# Fitting an antibody to the helices and tail of a DUF1844 protein

This site on a bacterial DUF1844 domain-containing protein poses a mixed chemical problem. Its helices display hydrophobic side chains among acids and bases, and the chain ends in a short tail with exposed backbone. An antibody Fv must cover nonpolar surface while accommodating polar groups that would otherwise interact with water.

All structures and outcomes here come from a structure prediction model, so real binding may differ.

Target sequence: MENNDQLFIQLMYIFHSSAMVALGKLKNPATDKIERDLEQAKQSIDILEMLKEKTKGNLSPEMSGVLDKFLTELRLNFVDEKNKDLIGS

Starting Fv: VH: EVQLVESGGGLVQPGGSLRLSCAASGFTNDYHQSHWVRQATGKGLEWVSGISASGKTYYPDSVKGRFTISRENAKNSLYLQMNSLRAGDTAVYYCARIIIEDYGSDKLTVVWGQGTTVTVSS VL: DIQMTQSPSTLSASVGDRVTITCRASQSISSKLAWYQQKPGKAPKLLIYKASNLQSGVPSRFSGSGSGTEFTLTISSLQPDDFATYYCKQYKDGPTFGQGTKVEIK

Modelled complex:
């Protein structure tokens, strides 16, 4: 795997982790607490989607696949958390 | 328009098993949660299982360990495997789906099937 | 388990009447309550969620109120289509339904 590919993967993990923290799925390292912030979760997901759009046609199939997996996972978890607020489990 | 159709109900002896299916037709997406709700004749509604958009499964104590919910999004189908059936499981079983139009939307659609009847009798 | 108790169990009313149905939770459920309508031989239909939010396509004569442990469904002017059984459902923890209220023609 090329060095720039590894750096891009690291960038994707940063925003994936930020979104997971905001979804209440990971402990916030700054506060040592599990807390939700769905507005911030959506912001992190939107950044990953922006990365996908700005890199369209310029990612390897492996890299594009990782980004698509992250977006799918995060969107489904976001819907889970939103549904708890709207109509229940 | 989304429509749900249940199937797989029937007559079964105590201790037996049945597998219920719920087929969705019309436009839908992966942003849905699905549930099974049952109703005995002349009685109220009882929730018996759910599966979230991300695939997490949930059960009340009355069916935990005996019933298993599962889903095939590629086939727009929901399932309920019912084992160790008892007379108290006799009911009409409905599937229900709550669909979020898009992951960032507050707009939702709630759809129910017409039900399938399960009778547990010697 | 959070138990839901509806009153009355049966209600007789005429077209045009104002109808109220009450639902009490055994512990606070905040506003995580839905109201469903069910007609004989049919699946339930969602009317109201989050205690007071009217579902799309439901007539405005239906309204919901309450929070905590006491909730009310109101039909401001009963129509022929409204004769049915109504259920509340809490969804704070392991969803549970009330026992139902049958609204019958007087």
């Amino acid at each position: 795997m090329e060095n720039n590919d590894q750096l891009f993967i690291q960038l994707m993990y940063i925003f994936h982790s930020s979104a997971m923290v905001a979804l209440g799925k990971l402990k916030n390292p700054a506060t040592d607490k599990i807390e939700r912030d769905l507005e911030q979760a959506k912001q992190s997901i939107d950044i990953l989607e922006m990365l996908k759009e700005k890199t369209k046609g310029n990612l390897s199939p492996e890299m594009s696949g990782v980004l698509d997996k992250f977006l799918t996972e995060l969107r489904l978890n976001f819907v889970d958390e939103k549904n708890k607020d709207l109509i229940g489990s | 328009e989304v429509q749900l159709v249940e199937s797989g109900g029937g007559l079964v002896q105590p201790g037996g098993s049945l597998r219920l299916s719920c087929a969705a037709s019309g436009f839908t997406n992966d942003y849905h949660q699905s549930h099974w709700v049952r109703q005995a004749t002349g009685k109220g509604l009882e929730w018996v299982s759910g599966i979230s958009a991300s695939g997490k499964t949930y059960y009340p104590d009355s069916v935990k360990g005996r019933f298993t919910i599962s889903r095939e999004n590629a086939k727009n189908s929901l399932y309920l495997q019912m084992n160790s059936l008892r007379a108290g499981d006799t009911a009409v079983y409905y599937c229900a789906r709550i669909i979020i139009e898009d992951y960032g939307s507050d707009k939702l659609t709630v759809v129910w099937g017409q039900g399938t009847t399960v009778t547990v009798s010697s | 388990d959070i138990q839901m108790t509806q009153s009355p169990s049966t209600l007789s009313a005429s077209v045009g009447d104002r109808v109220t149905i009450t639902c009490r939770a055994s512990q606070s459920i905040s506003s995580k309550l839905a109201w469903y309508q069910q007609k004989p031989g049919k699946a339930p239909k969602l009317l109201i969620y989050k205690a007071s939010n009217l579902q799309s396509g439901v007539p405005s004569r239906f309204s919901g109120s309450g929070s905590g442990t006491e909730f009310t469904l109101t039909i401001s002017s009963l129509q022929p289509d409204d004769f049915a059984t109504y259920y509340c459902k809490q969804y704070k923890d392991g969803p549970t339904f009330g026992q139902g209220t049958k609204v019958e023609i007087k």

Antibody residues are marked HC (heavy chain) or LC (light chain), and unmarked residues belong to the target. Numbering is sequential along each chain.

At the start, CDR-H1 and CDR-H2 meet the helix around L76, V79 and D80. CDR-H3 reaches I45, F78 and K82, while the LC sits against L86, I87 and G88. Each mutant is built on the best design so far and compared with it.

## The heavy-chain loops and the helical face

HC Y103->Q, in CDR-H3, is computed to be unfavorable and is set aside. The tyrosine lies against I45, R75 and F78 and hydrogen-bonds to D46. Glutamine trades all this for a bond from its backbone to K82, probably because it lacks the ring's broad packing surface.

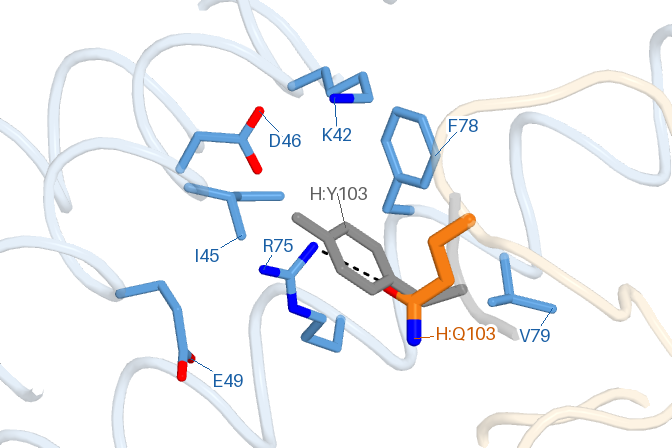
HC Y103->Q near I45, D46, R75 and F78, with the old side chain gray, the new one orange and target residues blue. Dashes in these pictures mark polar contacts in a single prediction; the text goes by what most predictions agree on, which may be fewer bonds.

In CDR-H2, HC S54->E is computed to be strongly unfavorable. Serine touches L76 and hydrogen-bonds to D80 through both hydroxyl and backbone. The mutant cannot be placed reliably on the target, so its contacts are unknown, but a longer, negative side chain plausibly crowds and repels D80. Serine stays.

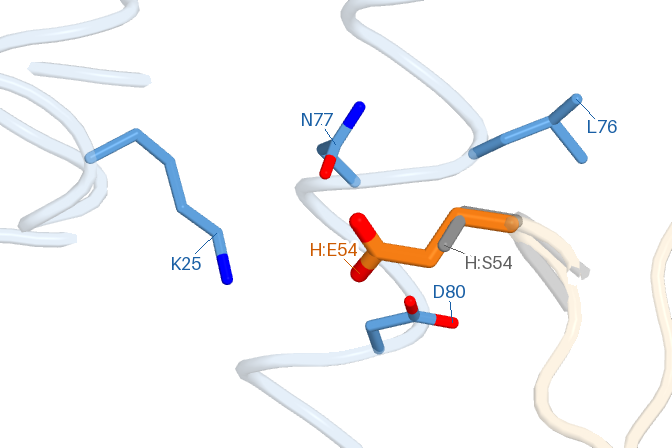
HC S54->E laid onto the earlier design's pose, near L76, N77 and D80.

HC I100->L, in CDR-H3, is computed to be favorable and is carried forward. Isoleucine rests on N83, whereas leucine reaches V79 and K82, and HC L108 gains contact with I87. Moving the side-chain branch outward seems to improve the fit enough to offset the loss of backbone hydrogen bonds from HC G104 and HC S105 to K82.

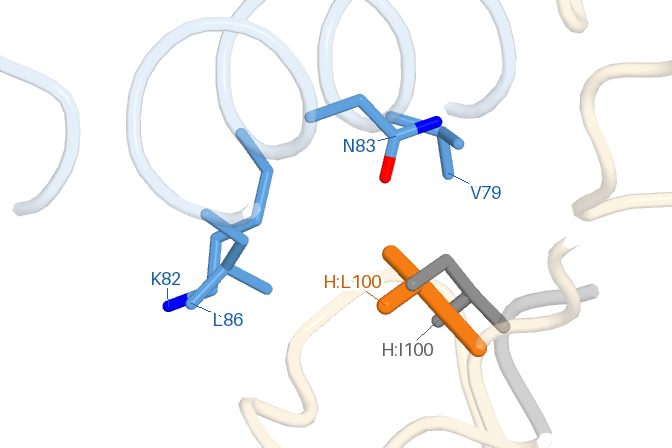
HC I100->L beside V79, K82 and N83.

Further along that loop, HC S105->K has an unfavorable computed effect and is dropped. Both residues only graze K82, but HC Q33 loses contact with N83, and HC Y103 with I45. A positive charge near K82 may unsettle the loop.

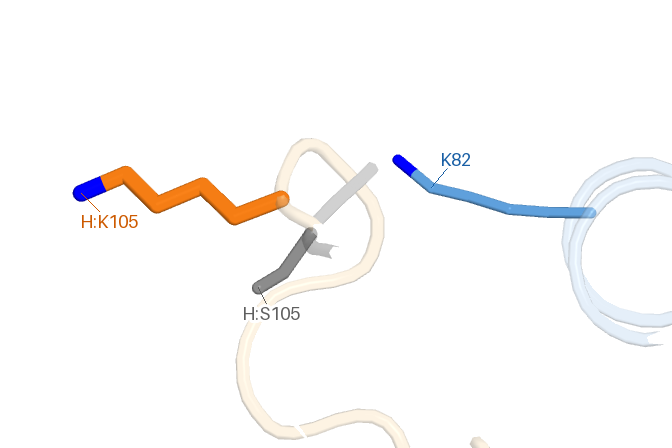
HC S105->K beside K82.

The CDR-H1 mutation HC Y31->R is computed to be unfavorable, so tyrosine remains. Its ring covers L76 and V79, while arginine keeps only V79. HC Y103 also loses I45, D46 and F78. Despite new contacts elsewhere, a flexible cation seems a poor match for this hydrophobic patch.

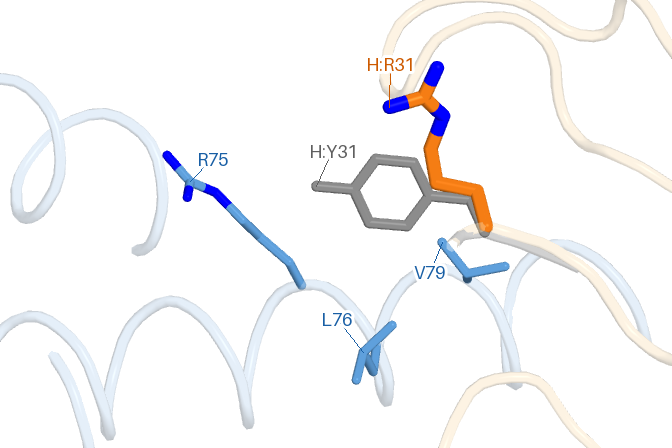
HC Y31->R near R75, L76 and V79.

HC Q33->D, in the same loop, is computed to be neutral and is not adopted. Both residues touch N83. Aspartate exchanges a hydrogen bond to the G88 backbone for one to N83, and brings its negative charge near D80. Gains and costs may cancel.

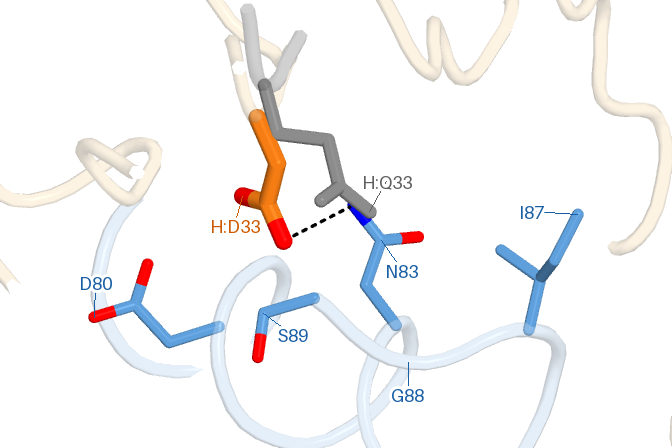
HC Q33->D among D80, N83 and G88.

For HC Y58->P in CDR-H2, the computed result is essentially unchanged, and tyrosine is kept. Neither residue touches the target consistently, which may explain why so drastic a chemical change is tolerated.

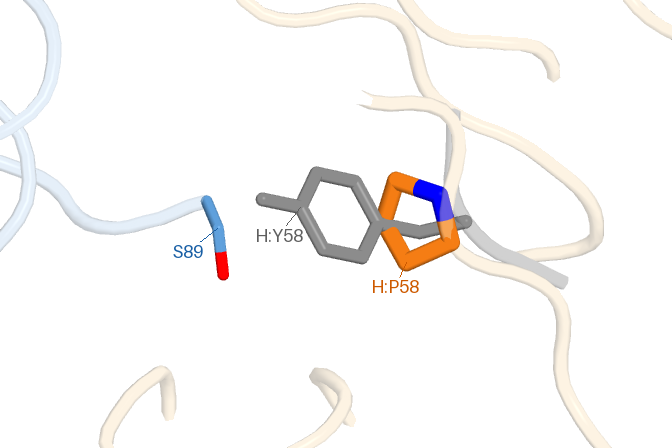
HC Y58->P shown with S89.

HC A53->P, also in CDR-H2, is computed to make little difference and is left behind. Alanine touches V79 and bonds to D80 through its backbone. Proline has no amide hydrogen to donate, but its compact ring rests against both residues, perhaps compensating.

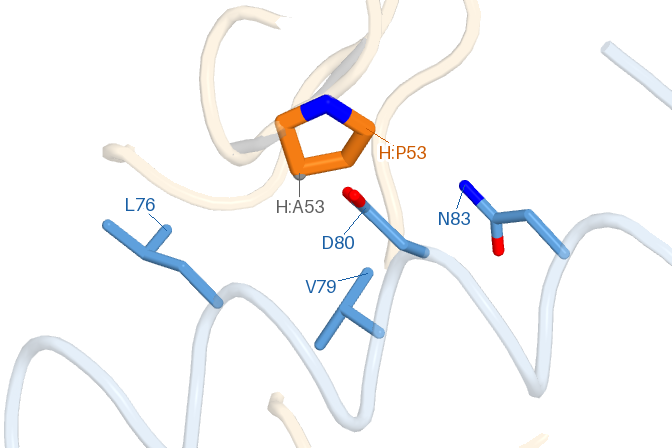
HC A53->P beside V79 and D80.

Back in CDR-H1, HC Y31->I is computed to be strongly unfavorable and is discarded. Isoleucine touches L76 and V79 as tyrosine does, although HC Y103 loses its bond to D46. These contacts do not explain so large a penalty. Together with the arginine mutant, the result suggests that the flat ring matters.

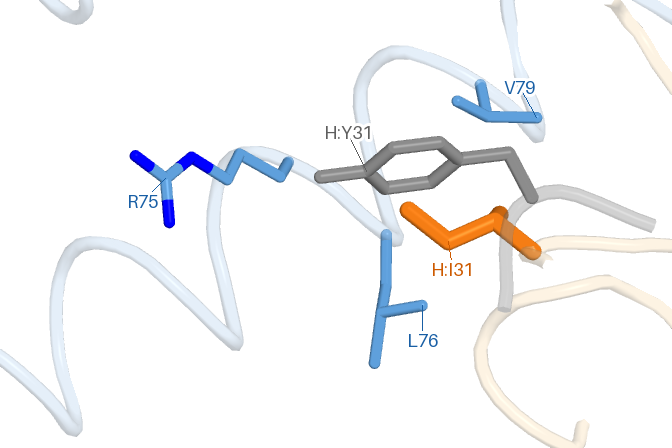
HC Y31->I near R75, L76 and V79.

Repeated with HC L100 now present, HC Y103->Q is computed to be strongly unfavorable. Glutamine retains R75 and forms a backbone bond to K82, but gives up I45, F78 and D46. Tyrosine stays, apparently the better bridge across this helical surface in either background.

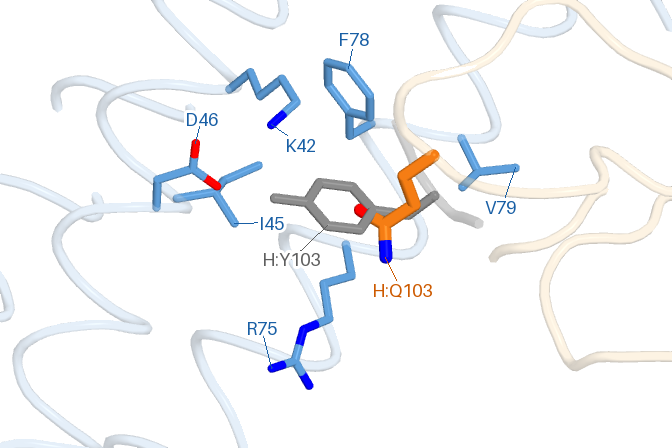
HC Y103->Q with I45, D46, R75 and F78.

## The light chain and the target's tail

LC Y91->F, in CDR-L3, is computed to be favorable and joins the best design so far. The ring still lies against L86, I87 and G88. Removing the hydroxyl costs a hydrogen bond to the L86 backbone, and some neighboring contacts lapse, but LC K89 now bonds to the I87 backbone. The tail may settle better against a wholly nonpolar ring.

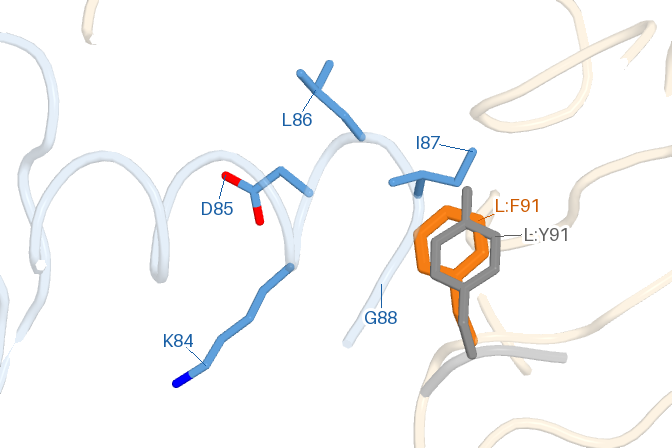
LC Y91->F beside L86, I87 and G88.

At the same position, LC F91->L gives an unfavorable computed result and is not kept. Leucine holds I87 but loses L86 and G88, and the bonds from HC Q33 and LC K89 to the tail backbone disappear. Hydrophobicity alone appears insufficient.

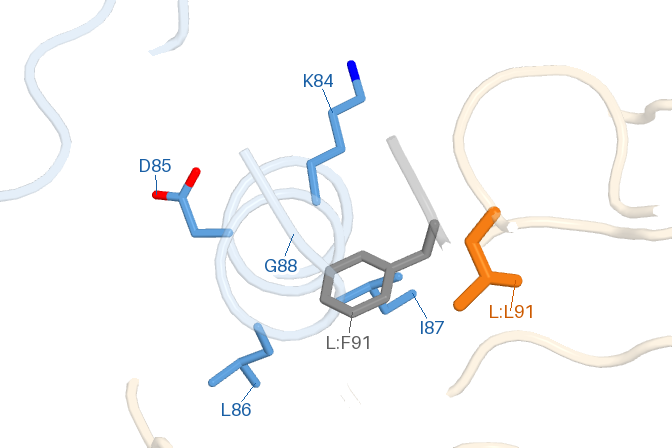
LC F91->L near L86, I87 and G88.

In CDR-L2, LC K50->A is computed to be neutral, leaving lysine in place. Both residues form a backbone-to-backbone hydrogen bond with L86, and alanine also nestles against it. A main-chain bond can survive side-chain replacement, which probably explains the tolerance.

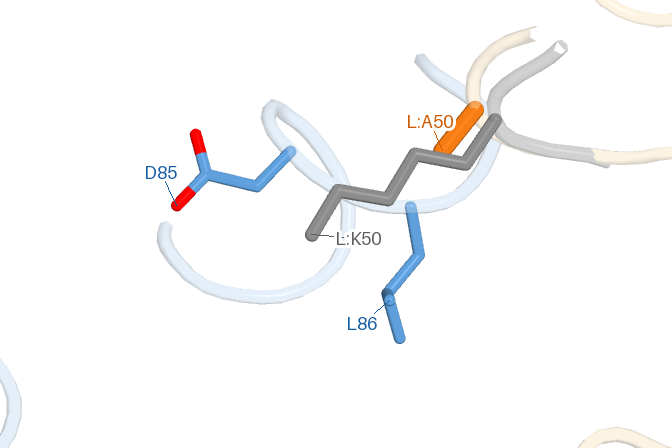
LC K50->A beside D85 and L86.

The mutant LC F91->V is computed to be unfavorable, so phenylalanine remains. Valine touches I87 and G88 but misses L86, and the bond from LC K89 to I87 is lost as nearby packing rearranges. Like leucine, it seems unable to span the tail as an aromatic ring does.

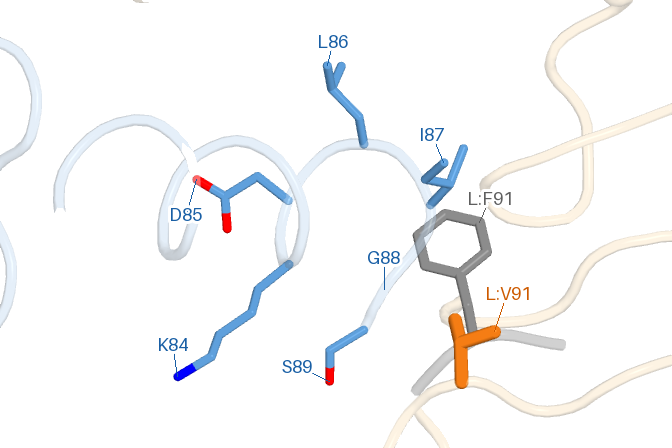
LC F91->V with L86, I87, G88 and S89.

## CDR-H2 and CDR-H3, from helix to tail

HC A53->L is computed to be strongly unfavorable and is set aside. Leucine keeps the V79 contact and the backbone bond to D80, and adds L76. However, HC S54 loses L76, and HC Q33 switches its hydrogen bond from G88 to D80. Since compact proline is tolerated here, the likely trouble is bulk that displaces neighbors.

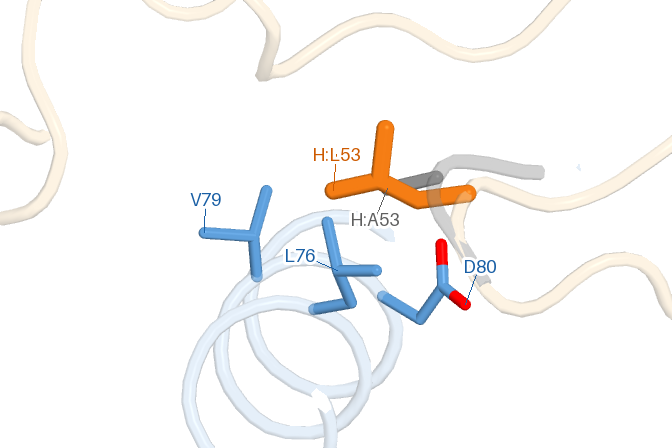
HC A53->L near L76, V79 and D80.

In CDR-H3, HC G104->L is computed to be favorable and is retained. The glycine backbone has by now regained its bond to K82. Leucine preserves it and adds packing against K42 and F78. Covering the phenyl ring and the lysine's hydrocarbon stem plausibly outweighs the loss of the bond between HC Y103 and D46.

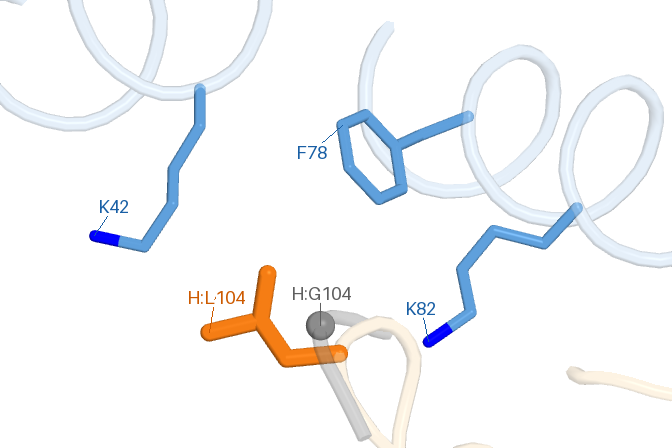
HC G104->L among K42, F78 and K82.

For HC L108->P, in the same loop, the computed effect is strongly unfavorable, and leucine stays. Leucine rests on I87, whereas proline only brushes G88 and S89. The antibody shifts on the target, with HC K56 and HC Y58 reaching D85 and HC L100 leaving K82. Proline may both remove support for the tail and distort the loop.

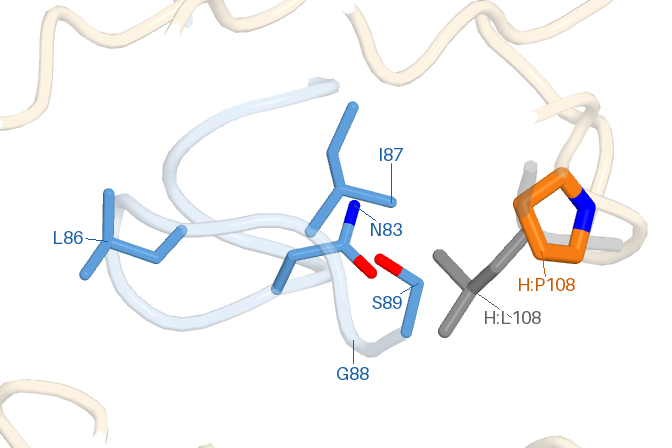
HC L108->P near I87, G88 and S89.

## The interface as a whole

The best design overall combines HC I100->L, LC Y91->F and HC G104->L. It is computed to be far more favorable than the start, and its interface is predicted with confidence.

Final Fv: VH: EVQLVESGGGLVQPGGSLRLSCAASGFTNDYHQSHWVRQATGKGLEWVSGISASGKTYYPDSVKGRFTISRENAKNSLYLQMNSLRAGDTAVYYCARIILEDYLSDKLTVVWGQGTTVTVSS VL: DIQMTQSPSTLSASVGDRVTITCRASQSISSKLAWYQQKPGKAPKLLIYKASNLQSGVPSRFSGSGSGTEFTLTISSLQPDDFATYYCKQFKDGPTFGQGTKVEIK

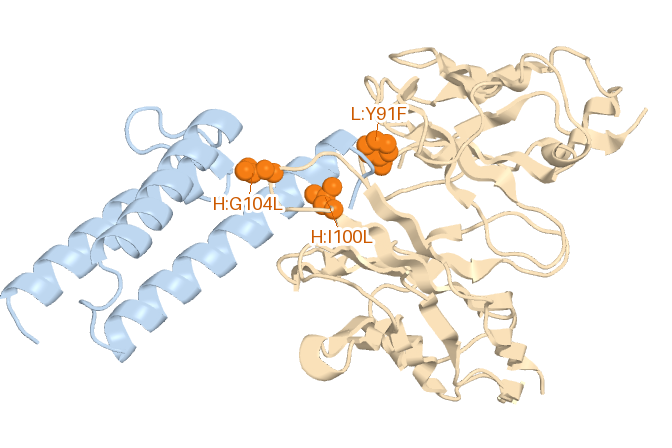
The final complex, with the target pale blue, the antibody pale orange and side chains that differ from the start as orange spheres.

On the helical face, the predictions favor aromatic rings at HC 31, over L76 and V79, and at HC 103, across I45, R75 and F78. Leucines at HC 100 and HC 104 extend this nonpolar cover. Around D80, they favor a compact residue at HC 53 and a small hydrogen-bond donor at HC 54, alongside a hydrogen bond from HC S52 and a salt bridge from HC K56. At the tail, they favor phenylalanine at LC 91 and leucine at HC 108 against I87, with polar partners for the exposed backbone.

The changes they disfavor are nonaromatic replacements for those rings, an acid at HC 54, a bulky side chain at HC 53, lysine at HC 105 and proline at HC 108.